Client: My target is a lipase from Amycolatopsis: MRLRIAATCLAALATLLGAAPSAAEPAGREPIVFVHGLFGSPANFDTMSLRFRLSGYPASELVAFSYNSTGSLTTAANQLATTIQQTLAATGARKVDLVTHSLGGLPSRWCVKFLGGTATVDDWISLGGPNQGGAPGTCPAPGTTACDQATQGSAFLAQLNGGDPTPAPVAHTTFASPCDTVVDEDWTTLDGATHVDVGCVSHFDLVSDRGVFTGVRQAVTG

The starting minibinder is: MEILYITKVLDLLKMTNDQLADLIKHVAANPDSKVHEVGNVHINRDNPSVLRELLEELAEDRRRQ

The two are predicted to dock like this:
């Protein structure tokens, strides 16, 4: 009887002395890394970044990744993996969300599936992304490594889409428009992803459309 | 006199409430213009309709604060 009373009291006091200094964190909020498409730049996400700022995201939690969009998408994915680690270190967050436009979805999926992204990514978001690949002859930068990798039948896409294309615990969401004349909506779908039809929005307007932003915000905060 | 150049979307956050109110009035009067020079605020944006949306959203956000 004498040994049971002392241990319980000491354990309770130790837990109270370790109180965390921070308030409860916002539900579901992670830093966002934006990934542009072919011929794009970080500036493609300026409008969406402003809208996230107005939603309460600090500038330090909104990171626009820059990469050579005509080169190797596996090289881009390795560079993105580094940016993710740097974002986690700078913010103290455990995970990031990835918000991607067009081609940018493909190197980001490579990070998730092959470069440890299942441990570091909470949400993966694709806006008009050619996840199944574009039809032959349709990529705007013919003869580039990026276009070869993003075209239906490539070895790159076979690896991305083979086995489980949407590995847990990452939540995968694809946003697409039937009015996208650059990336057909049928190219955007993935087994295991939530698919959102955003209505008639052009390919290039996906990053600036208010309704698309509302859907993206719901996905990354939910 | 210091000129505020709006060269990036996030530069919109640099405007005072008075600058924002004056820009909104000028943009409403010139809905298709890409170029606005309103007091010391200078802006050139490619998409006038997106600019109008963002200015309204920023003004709404500032009213909530």

How does it sit?

Consultant: All structures and binding effects here are computed, not measured. Val9, Leu10 and Leu13 on the binder's first helix gather around target Leu50, joined by Leu54 from its third helix. On that third helix, Glu53 and Glu57 form salt bridges with target Arg51, and Glu57 also pairs with target Arg210. Binder Asp61 rests on the target's own Leu54.

Client: What does the first step, binder Leu58 to Met, do?

Consultant: It ranks far worse than the start, which remains the reference, our best design so far. Leu58 only grazes target Leu54, yet with methionine there is no reliable pose. That slight contact doesn't explain the loss.

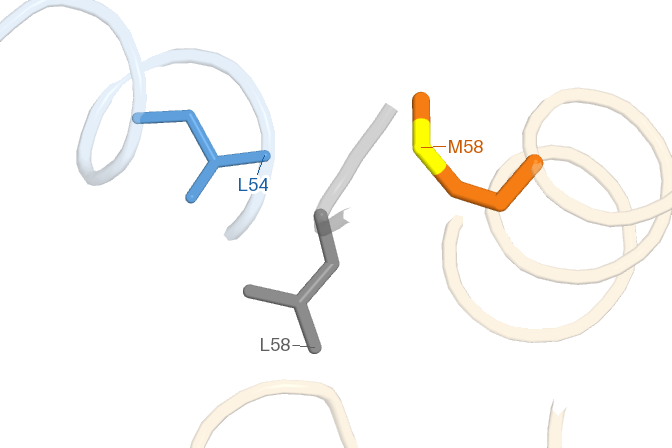
Leu58 to Met near target Leu54, overlaid on the reference pose, with the old side chain gray, the new orange and target residues blue. Throughout, dashed lines are the polar contacts of just the one model drawn; the description keeps to bonds found in a majority of the models.

Client: And Leu10 to Phe with Glu53 to Arg?

Consultant: The modelled interface deteriorates sharply, leaving the binder's placement uncertain. Leu10 lies against target Leu50, and Glu53 pairs with target Arg51. Crowding or charge repulsion could be responsible.

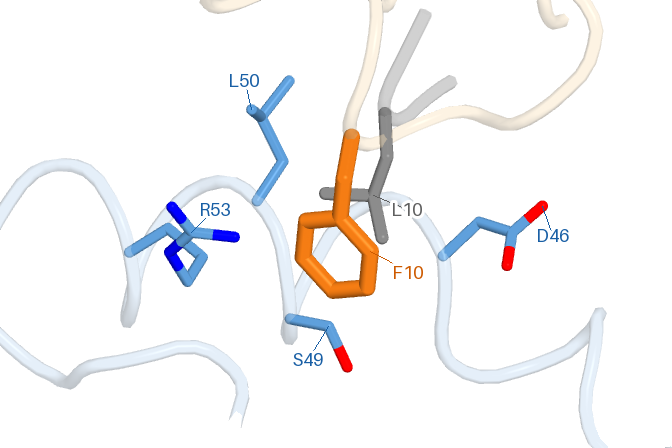
Leu10 to Phe, with target Asp46, Ser49, Leu50 and Arg53.

Client: Leu13 to Lys?

Consultant: It comes out far behind in the prediction, without a dependable pose. Leu13 covers target Leu50, and a charged side chain probably suits that hydrophobic spot poorly.

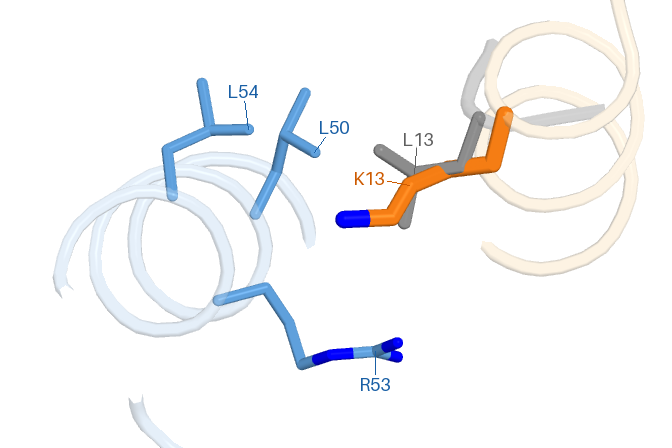
Leu13 to Lys on the reference pose, with target Leu50, Arg53 and Leu54.

Client: What about Leu10 to Trp plus Leu12 to Tyr?

Consultant: The predicted effect is strongly negative. Leu10 presses against target Leu50 while Leu12 just brushes it, and the variant has no clear placement. The rings may be too bulky, though neither can be blamed individually.

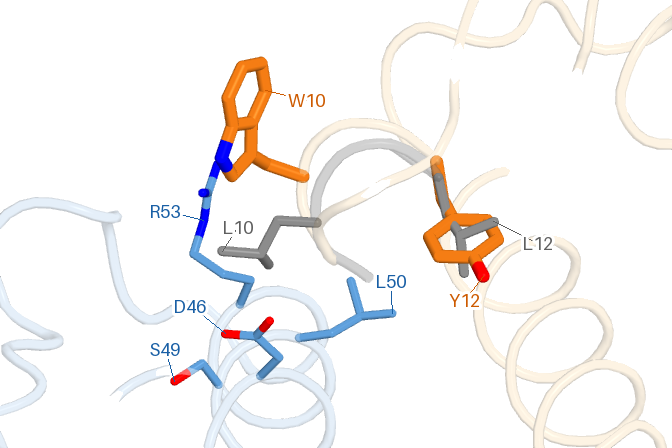
Leu10 to Trp and Leu12 to Tyr on the reference pose, with target Asp46, Ser49, Leu50 and Arg53.

Client: Val9 to Asp, with binder Leu54 to Pro?

Consultant: This ranks much worse, and the binder shifts. Position 9 leaves target Asp46 and Leu50 and merely skims Arg53. Proline keeps target Thr47 and Leu50 but loses Arg51. Plausibly the new aspartate repels Asp46, or proline distorts the third helix.

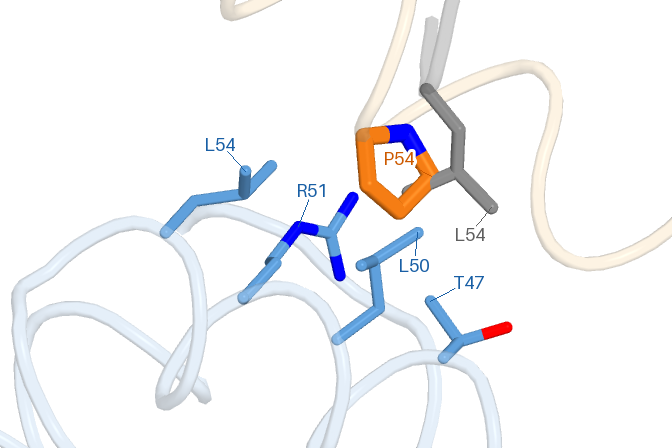
Binder Leu54 to Pro, with target Thr47, Leu50, Arg51 and Leu54.

Client: How does Glu53 to Thr fare?

Consultant: It falls far behind in the prediction. Glutamate bridges to target Arg51 and leans on Arg210, whereas short, neutral threonine hardly reaches either. Charge and reach both seem to matter.

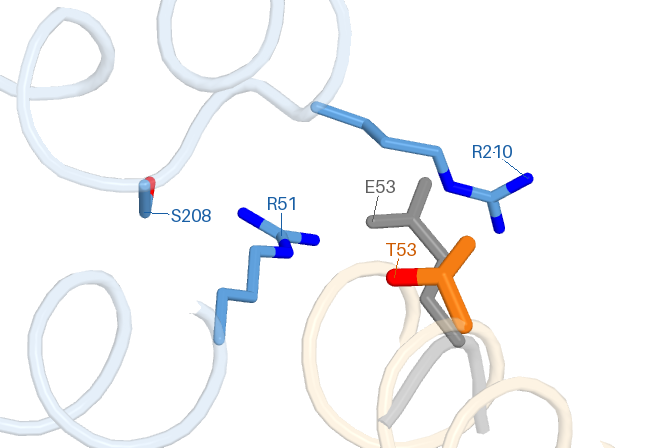
Glu53 to Thr, with target Arg51, Ser208 and Arg210.

Client: Leu13 to Thr?

Consultant: The modelled interface deteriorates badly, and no trustworthy pose emerges. Threonine is smaller and more polar than leucine. Together with the lysine result, this suggests target Leu50 needs hydrophobic cover here.

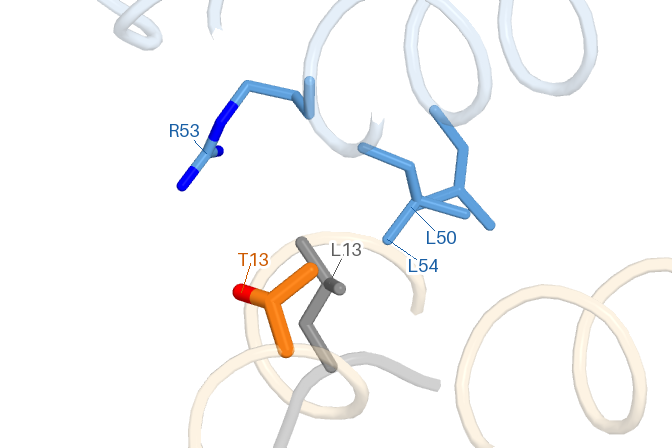
Leu13 to Thr, with target Leu50, Arg53 and Leu54.

Client: And Glu57 to Asn?

Consultant: It ranks far worse. Neutral asparagine gives up the salt bridges to target Arg51 and Arg210 and touches Thr47 instead. The binder moves, bringing its Leu10 and Leu13 against target Arg53, while its Glu53 loses the bridge to Arg51. Glu57 appears to anchor the pose.

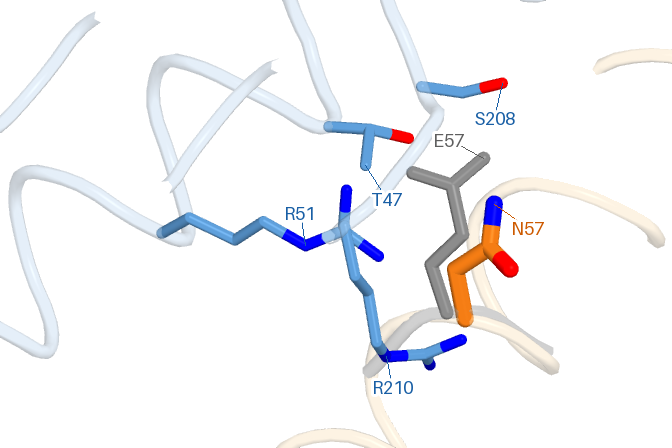
Glu57 to Asn, the old binder overlaid on the new pose, with target Thr47, Arg51, Ser208 and Arg210.

Client: What about Asp61 to Tyr?

Consultant: The modelled interface improves, making this the reference. Both side chains contact target Leu54, but an aromatic ring is probably a better partner for leucine than a carboxylate, which prefers water.

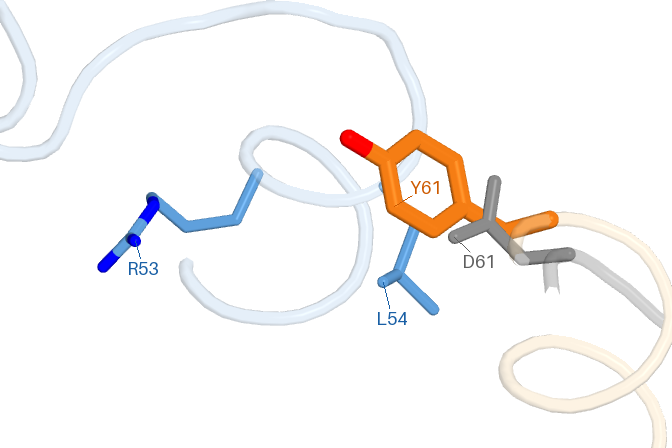
Asp61 to Tyr, with target Arg53 and Leu54.

Client: Ser33 to Gly?

Consultant: The ranking is essentially unchanged, so the mutation isn't kept. Neither residue makes lasting contact with the target from this binder loop.

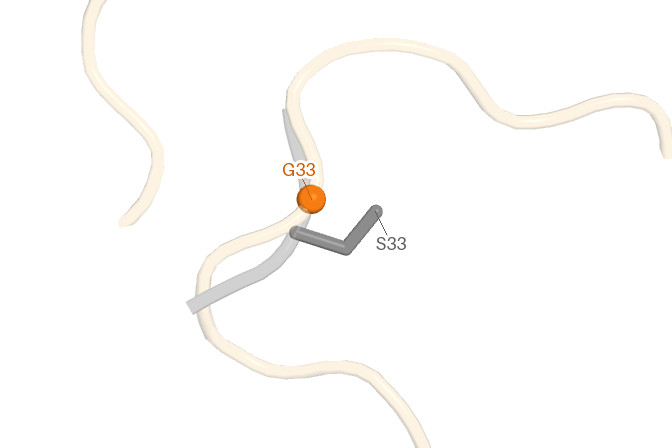
Ser33 to Gly, with no target residue close enough to draw.

Client: Glu53 to Lys together with Glu57 to Val?

Consultant: The predicted effect is heavily negative, with no reliable pose. These glutamates supply the salt bridges to target Arg51 and Arg210. Lysine likely repels the arginines and valine cannot pair with them, though this step doesn't separate the two effects.

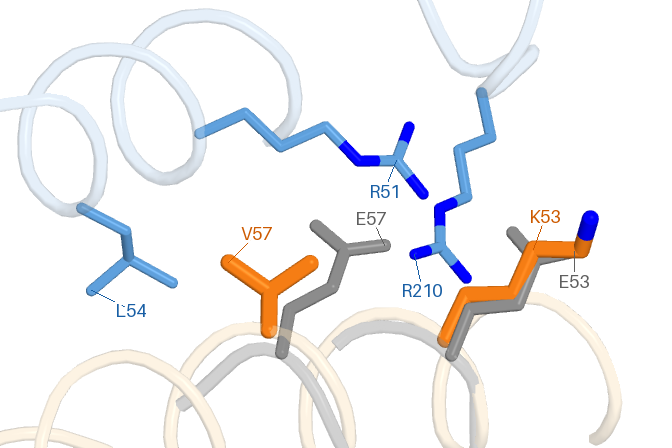
Glu53 to Lys and Glu57 to Val on the reference pose, with target Arg51, Leu54 and Arg210.

Client: How about Val9 to Arg with Leu13 to Phe?

Consultant: The pair ranks far worse. Both positions keep their contacts, while Arg9 adds a hydrogen bond to target Thr47 and Phe13 reaches target Arg53 and Leu54. However, binder Leu58 loses touch with target Leu54. The contacts don't readily explain so large a drop.

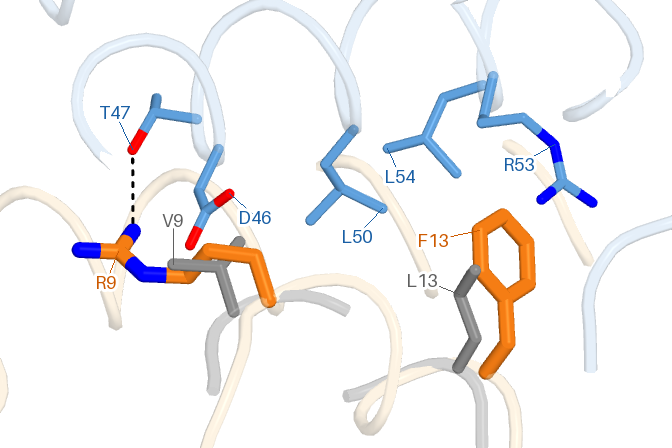
Val9 to Arg and Leu13 to Phe, with target Asp46, Thr47, Leu50, Arg53 and Leu54.

Client: Asp18 to Glu?

Consultant: It comes out about level in the prediction, and the reference stands. This position on the binder's second helix has no persistent target contact with either acid.

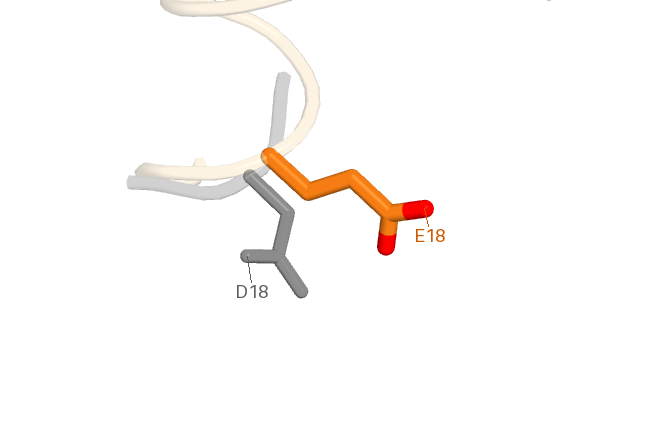
Asp18 to Glu, with no target residue close enough to draw.

Client: And Val9 to Ala?

Consultant: The predicted effect is positive, and the mutation joins Tyr61 in the reference. Alanine retains valine's contacts with target Asp46 and Leu50 and adds a backbone hydrogen bond to Asp46, which also gains a salt bridge from binder Arg45. A smaller side chain may let the helix settle closer.

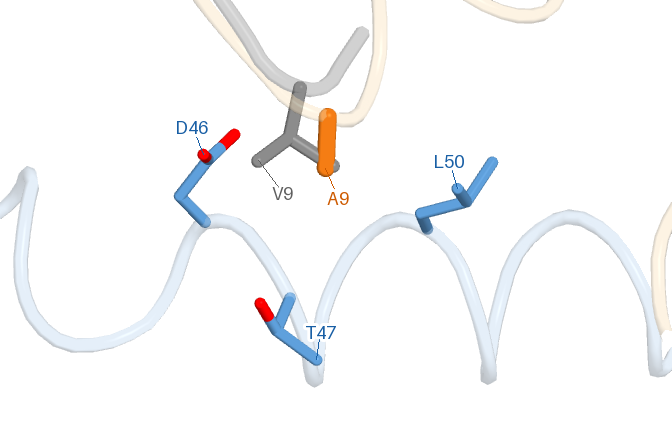
Val9 to Ala, with target Asp46, Thr47 and Leu50.

Client: Lys8 to Ser, with binder Ser49 to Lys?

Consultant: This comes out ahead in the prediction, and both are kept. Lys8 scarcely meets target Asp46, whereas Ser8 hydrogen-bonds to it. Binder Leu10 gains contact with target Ser49, while the Ala9 hydrogen bond and Arg45 salt bridge disappear. Binder position 49 has no consistent target contact before or after, but neither mutation is tested alone, so the credit stays with the pair.

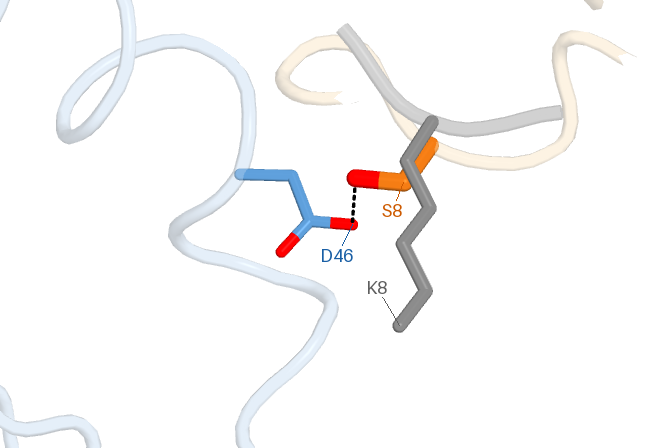
Lys8 to Ser, with target Asp46.

Client: Which design is best overall?

Consultant: The one carrying Ser8, Ala9, Lys49 and Tyr61. It ranks far better than the start, and its interface is predicted with confidence: MEILYITSALDLLKMTNDQLADLIKHVAANPDSKVHEVGNVHINRDNPKVLRELLEELAEYRRRQ

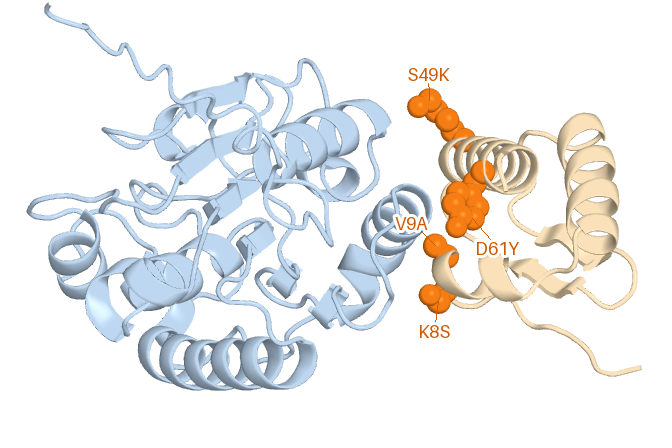
The final complex, target pale blue and binder pale orange, with side chains that differ from the start as orange spheres.

Client: So what does this target want from a binder?

Consultant: The predictions favor leucines at binder positions 10, 13 and 54 around target Leu50, and glutamates at 53 and 57 facing target Arg51 and Arg210. They prefer tyrosine at 61, alongside Leu58, against target Leu54. Near target Asp46 they favor a small alanine at 9, and possibly a hydrogen-bonding serine at 8.

They argue against polar or charged residues at 13, methionine at 58, and giving up either glutamate. Aromatics at 10, charges at 9 and proline at 54 also look risky, although those appear only in paired mutations.